The target was a bacterial anti-sigma factor antagonist.

Target sequence: MEIITREQNSLQIISLKGRLDASTAPQLQTNFEGNIVLGNRFFILNCQGVDYVSSGGLRVLLIMTKKVRALAGGLVLSNLHPFVEDLLTMAGFNKVIPTVASEEEAINLLTKGETK

Starting antibody Fv, numbered sequentially along each chain: VH: DVQLQESGPSLVKPSQTLSLTCSVTGDSISREFLSWIRKFPGNRLEYMGFVSPSGSTIYNPSLKSRISITRDTSKNQYYLDLNSVTTEDTATYYCANFLLDYWGQGTLVTVSA VL: DIVLTQSPATLSVTPGNSVSLSCRASQSISNGLHWYQQKSHESPRLLIKYASQSVSGIPSRFSGSGSGTDFTLSINSVETEDFGMYFCQQDYNILLTFGGGTKLEIK

The predicted pose of the binder on its target:
Amino acid sequence: MEIITREQNSLQIISLKGRLDASTAPQLQTNFEGNIVLGNRFFILNCQGVDYVSSGGLRVLLIMTKKVRALAGGLVLSNLHPFVEDLLTMAGFNKVIPTVASEEEAINLLTKGETK
Amino acid sequence: DVQLQESGPSLVKPSQTLSLTCSVTGDSISREFLSWIRKFPGNRLEYMGFVSPSGSTIYNPSLKSRISITRDTSKNQYYLDLNSVTTEDTATYYCANFLLDYWGQGTLVTVSA
Amino acid sequence: DIVLTQSPATLSVTPGNSVSLSCRASQSISNGLHWYQQKSHESPRLLIKYASQSVSGIPSRFSGSGSGTDFTLSINSVETEDFGMYFCQQDYNILLTFGGGTKLEIK
């Protein structure tokens, strides 16, 4: 799995390519924890390149969500394939992690409280 | 810290519904997932399914439509109902978190006439 | 369904010796395999996650290796507190499955 991280407006945008499963979940978690140590608390997971999520992948998403919540941060998923979005909805993650159609929408969601 | 405790009858007759409660202390369940697992007398473990914070469920297909996992956030409890039980449903039943890194103590349920 | 086959079913060992427990998956599960210990009258305890990753609070004598279909739990210098059941568990699919277990007992 490829993980590409960039910063925009103090948001960490993590672009994933491949499967989010047991083989790749530790890499994502390590990247996330390193960002937490650096003081980052707002994250976008761009899932345009994600074609599968396993139970192991869901476990990492839950760990990340609970951690950012505990730090008063935020985590948003963007660009989900319809199959992956249906899986997340069926597993009940749609009420735990905000999902939006695009990175732009995710940026707006996470920065909305900082404008005005 | 969070604690999970299973409770319910230890003996159920065949064809009846097995009903168990998982009581949670130390945190609210409103944003939590919960799994049910059982261990048969021969030490075989079976994952039964989970319930999400929204009430959505995913069940083991082997249990088909016999299983129901629900919750009551006002009581901070989860429930397992298993319909039409047989002696093959005799097992120790556990509730556990979604990550399966934290389990209740388990409760033995015997199904016999 | 992903079937996990554990071997041996029973392993007798003298404390101080080292042992290896096997888990084989019916298909590749990458490193989506976890190891649990269950002692008598206790609930399962997570020992190793993702085939080889340590878990906080678990003695370093426990280690895991493997990927794909073949996985090993190693216990270096077994202690009397280590006797009990050991299970592998996969989370590659949404439906989680467990191995049949290996009983570790005193020789």

Every structure and binding outcome described here was predicted by computation, and none was measured.

## Mutant 1: H:L99→N

The binder's H:L99, in CDR-H3, lay against R59 and I63 of a target helix (H: and L: mark the heavy and light chains; target residues have no prefix). In the predictions, H:L99→N probably improved binding over the starting design, and the mutant became the baseline. Asparagine lost I63 but stayed against R59 and added a backbone hydrogen bond with it, suggesting that a polar residue suited the arginine's surroundings. Light-chain packing also shifted, gaining contacts with R19, R59 and L87 while losing S23.

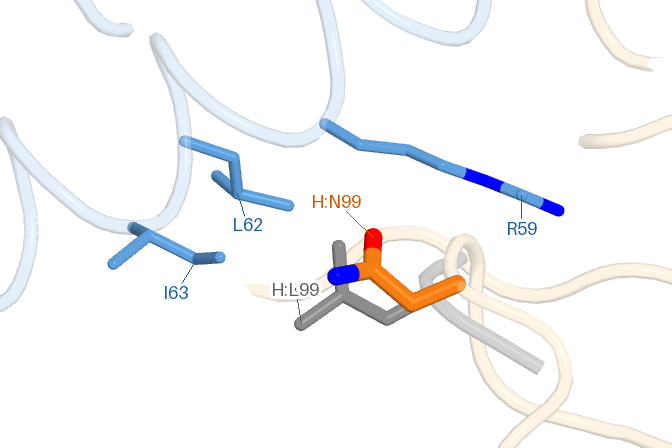
H:L99→N is shown with R59, L62 and I63, with the old side chain gray, the new one orange and target residues blue. These views use one predicted model apiece and draw its polar contacts as dashes; some don't hold up in repeat predictions, and the text doesn't count them.

## Mutant 2: H:F50→K/L:Y50→W/L:I94→Y

H:F50 rested on A91 and L:Y50 on A22 and P26, while L:I94 touched L87 and made a backbone hydrogen bond to S55. With H:F50→K/L:Y50→W/L:I94→Y in place, predicted binding fell sharply, and the baseline was retained. The mutant could not be placed reliably on the target. A charge beside nonpolar A91 or crowding by the larger rings may have been responsible, but the mutations were not tested separately.

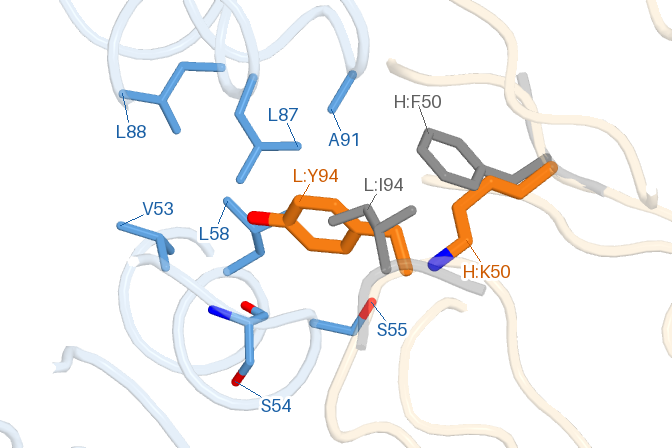
L:I94→Y and H:F50→K are overlaid on the earlier pose, near S55, L58, L87 and A91.

## Mutant 3: L:Y92→E

L:Y92, in CDR-L3, leaned on the target loop residue R19 and hydrogen-bonded to it. L:Y92→E likely made the Fv a tighter binder than the baseline, as modelled, and was carried forward. Glutamate formed a salt bridge with R19, and its backbone bonded to Y52. The charge pairing apparently outweighed both the nearby negative charge of D21 and the loss of light-chain hydrogen bonds to S23 and S55.

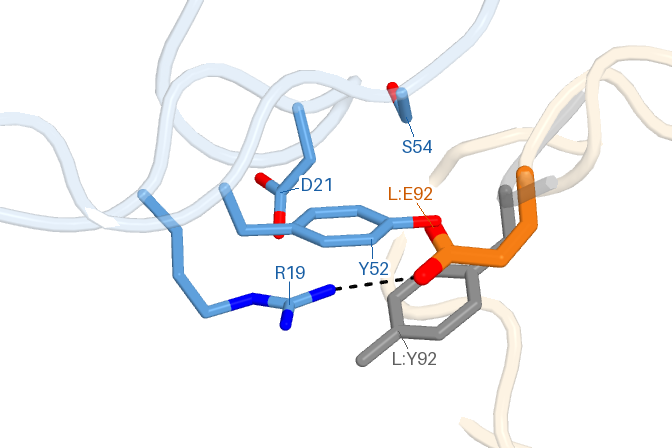
L:Y92→E is shown with R19, D21, Y52 and S54.

## Mutant 4: L:D91→R

The neighbouring L:D91 formed a salt bridge with R59 and sat against S55 and G56, bonding to both backbone to backbone. As for L:D91→R, the Fv ended up binding far worse in the prediction, and the mutation was dropped. No dependable model of the complex emerged. The reversal presumably turned attraction to R59 into repulsion and forced a long side chain into a close-fitting site.

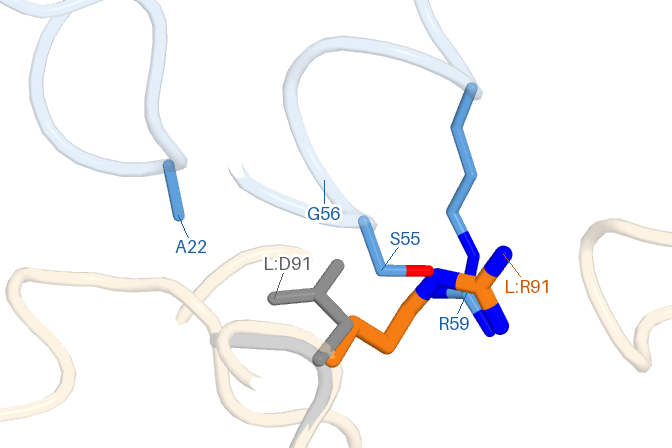
L:D91→R is overlaid on the earlier pose, with A22, S55, G56 and R59.

## Mutant 5: H:S56→N

H:S56, in CDR-H2, only grazed the target from T89 to G92, where a helix gave way to a loop. As far as predicted binding went, H:S56→N was beneficial, and it joined the baseline. Asparagine hydrogen-bonded to the T89 backbone and settled against A91 and G92, although L:H34 lost a bond to R59. The longer amide side chain probably spanned a gap that serine could not.

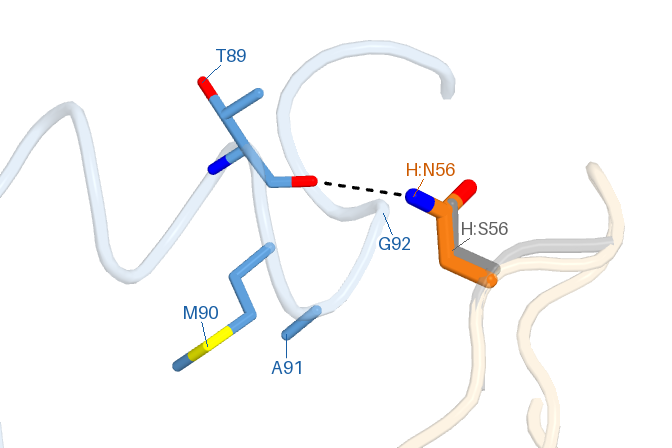
H:S56→N is shown with T89, M90, A91 and G92.

## Mutant 6: L:E92→R

L:E92 paired with R19, lay near D21 and bonded through its backbone to Y52. L:E92→R was a large loss for computed binding, so glutamate stayed. The binding geometry was too uncertain for contacts to be assigned. Although arginine might have paired with D21, the result suggested that R19, which would repel it, was the more influential neighbour.

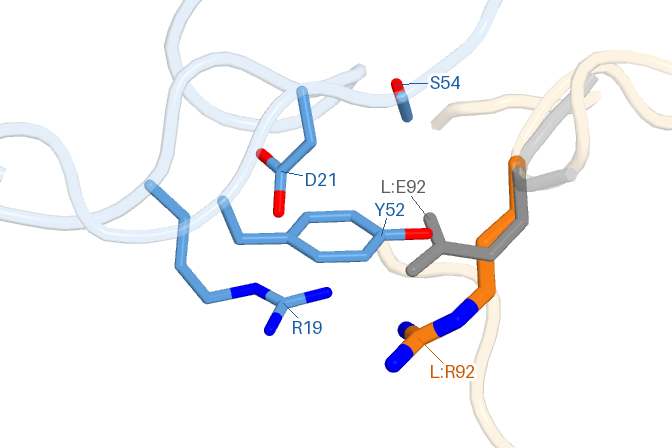
L:E92→R is shown with R19, D21, Y52 and S54.

## Mutant 7: L:S30→T/L:N93→S/L:L96→V

All three original residues made only marginal contact: L:S30 in CDR-L1 with D21 and S23, and, in CDR-L3, L:N93 with Y52 and S55 and L:L96 with S55 and R59. L:S30→T/L:N93→S/L:L96→V probably improved binding, according to the models, and all three mutations were kept. Threonine rested against S23, while the smaller residues at L:93 and L:96 merely brushed S55. These modest changes did not clearly explain the gain, and this mutant alone could not assign it to any one mutation.

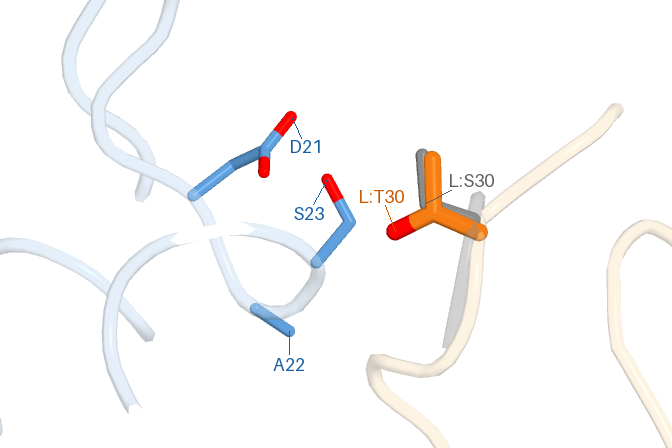
L:S30→T is shown with D21, A22 and S23.

## Mutant 8: L:E92→Y

In the updated baseline, L:E92 still held its salt bridge to R19 and its backbone bond to Y52. With the reversion L:E92→Y in place, predicted binding fell, and glutamate was again retained. Tyrosine lay against R19, hydrogen-bonded to it and preserved the bond to Y52. Because both residues supported that backbone bond, the advantage of glutamate most plausibly came from its charge, in keeping with the still poorer result for arginine.

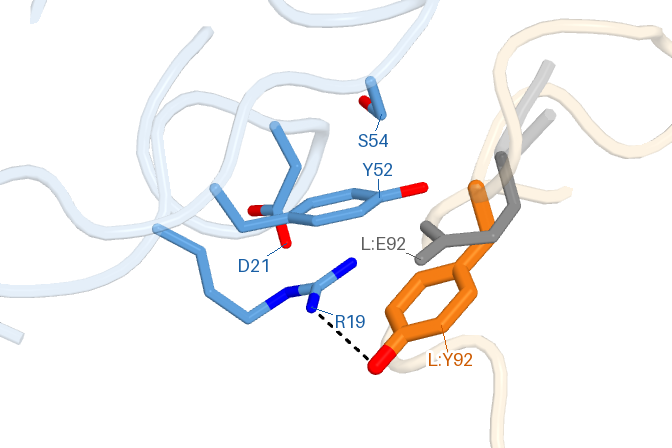
L:E92→Y is shown with R19, D21, Y52 and S54.

## Mutant 9: H:S54→R

H:S54, in CDR-H2, touched K95 on a target helix. H:S54→R likely made the Fv a looser binder than the baseline, as computed, and was discarded. Arginine still contacted K95 but found no new partner, and L:D91 lost its packing against S55. Placing a positive charge beside the lysine may have caused the decline.

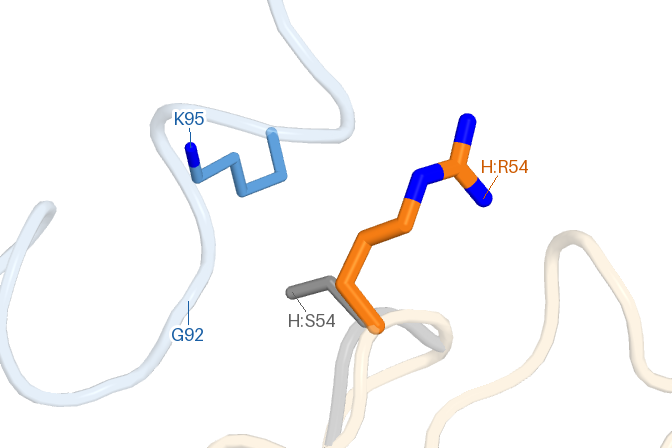
H:S54→R is shown with G92 and K95.

## Mutant 10: H:S54→Q

The same serine, lying against K95, was next replaced by glutamine. As for H:S54→Q, the Fv was predicted to bind about as well as before, and the baseline stood. Glutamine kept the K95 contact, and hydrogen bonds to R59 from H:N99 and L:Q89 appeared without evident benefit. Tolerance of a long, neutral side chain suggested that arginine had been penalized more for its charge than for its length.

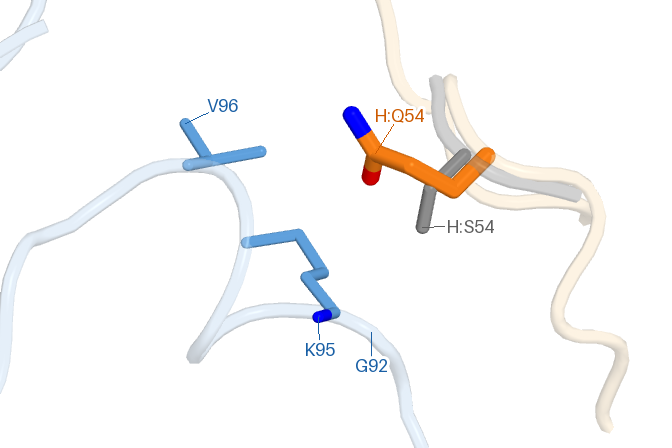
H:S54→Q is shown with G92, K95 and V96.

## Mutant 11: H:F98→V

H:F98, in CDR-H3, nestled among L58, R59, L62 and F93. As far as modelled binding went, H:F98→V was strongly detrimental, and phenylalanine was kept. Valine no longer reached L58 or F93 and scarcely met R59 and L62. Hydrophobic character alone thus seemed insufficient, and the ring's size was probably needed to fill this site between helices.

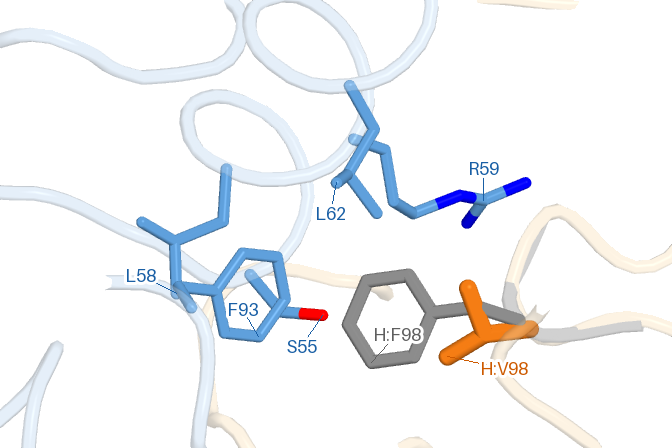
H:F98→V is shown with S55, L58, R59, L62 and F93.

## Mutant 12: L:Q89→E

L:Q89, at the base of CDR-L3, had no consistent contact with the target. L:Q89→E was a gain for predicted binding and entered the baseline. Glutamate formed a salt bridge with R59, joining L:D91 at that arginine. Hydrogen bonds involving backbone atoms also appeared from H:F98 and H:N99 to R59 and from L:D91 to S54. Since glutamine and glutamate are nearly the same size, the added charge was the likely cause.

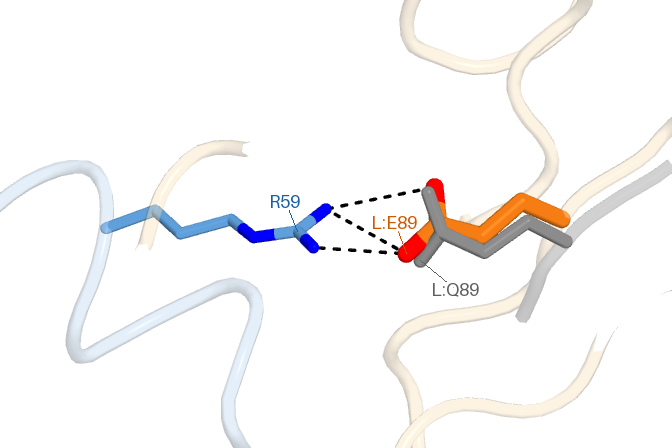
L:Q89→E is shown with R59.

## Mutant 13: L:I94→L

L:I94, in CDR-L3, contacted S54 and L87 and made a backbone hydrogen bond to S55. L:I94→L probably made no difference to binding in the models and was not adopted. Leucine lost the packing against S54 but preserved the other interactions, so either aliphatic isomer seemed adequate beside L87.

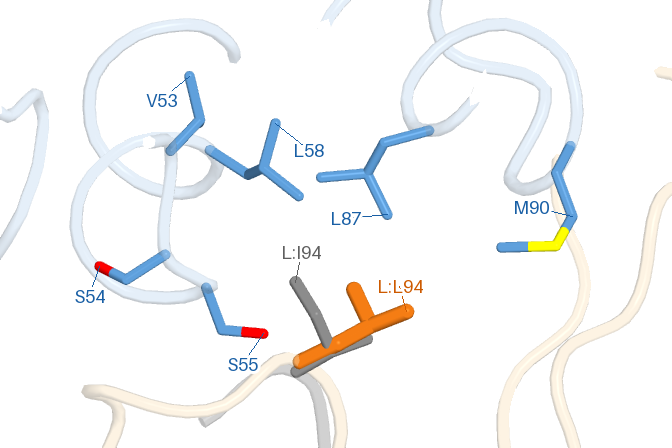
L:I94→L is shown with S54, S55, L58, L87 and M90.

## Mutant 14: H:I58→L

H:I58, in CDR-H2, lay across M90 and A91. With H:I58→L in place, computed binding stayed level, and isoleucine remained. Leucine rested on M90 alone, while L:S93 gained a main-chain hydrogen bond with S55. Nonpolar contact with M90 may have mattered more than the exact branching of the side chain.

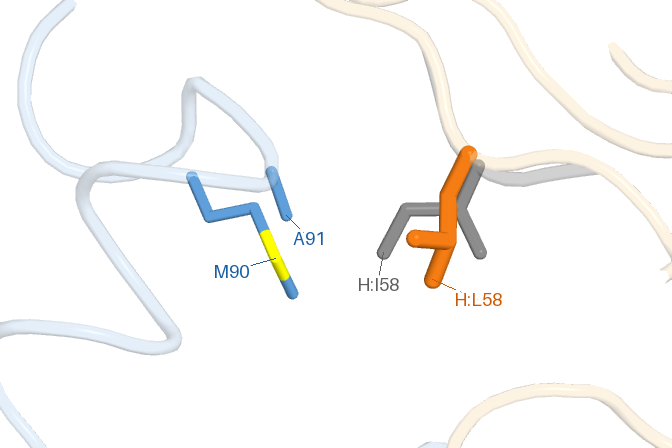
H:I58→L is shown with M90 and A91.

## Mutant 15: L:T30→S

L:T30 sat against the target loop at S23. The reversion L:T30→S likely made the Fv neither tighter nor looser than the baseline in the prediction, and threonine was left in place. Serine made the same contact, so the extra methyl group appeared dispensable. This hinted that the gain in mutant 7 owed more to L:N93→S, L:L96→V or both, although the baseline had since changed.

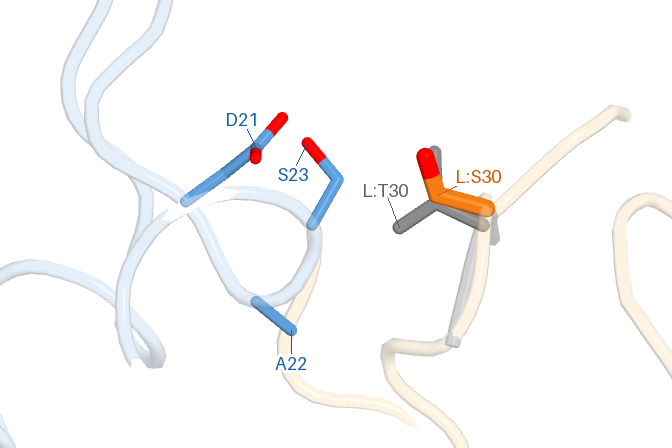
L:T30→S is shown with D21, A22 and S23.

## Final design and target preferences

The best design was mutant 12, which carried H:S56→N/H:L99→N/L:S30→T/L:Q89→E/L:Y92→E/L:N93→S/L:L96→V. It was predicted to bind far better than the starting Fv, with a confidently modelled interface.

Final sequence: VH: DVQLQESGPSLVKPSQTLSLTCSVTGDSISREFLSWIRKFPGNRLEYMGFVSPSGNTIYNPSLKSRISITRDTSKNQYYLDLNSVTTEDTATYYCANFNLDYWGQGTLVTVSA VL: DIVLTQSPATLSVTPGNSVSLSCRASQSITNGLHWYQQKSHESPRLLIKYASQSVSGIPSRFSGSGSGTDFTLSINSVETEDFGMYFCEQDESILVTFGGGTKLEIK

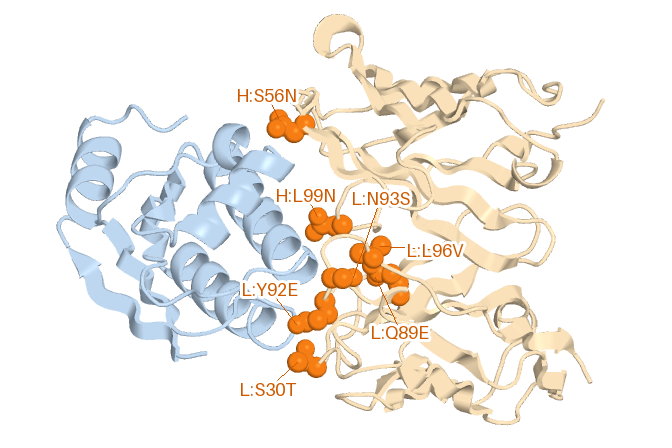
The final complex is shown with the target pale blue, the binder pale orange and side chains that differ from the start as orange spheres.

The predictions favored acidic side chains facing the target's arginines: L:E89 and L:D91 at R59, and L:E92 at R19. They also favored a large aromatic residue at H:98 against L58, L62 and F93, and hydrogen-bonding asparagines at H:56 and H:99, which engaged the target backbone at T89 and M90 and at R59, respectively. H:E32 paired with K66 and H:F33 covered L62, F93 and V96, but neither was varied.

Leucine was tolerated at H:58 and L:94, as were glutamine at H:54 and serine at L:30. The predictions argued against arginine at L:91, L:92 or H:54, each facing a basic target residue, against the combination H:F50→K/L:Y50→W/L:I94→Y, and against replacing the H:F98 ring with a side chain as small as valine.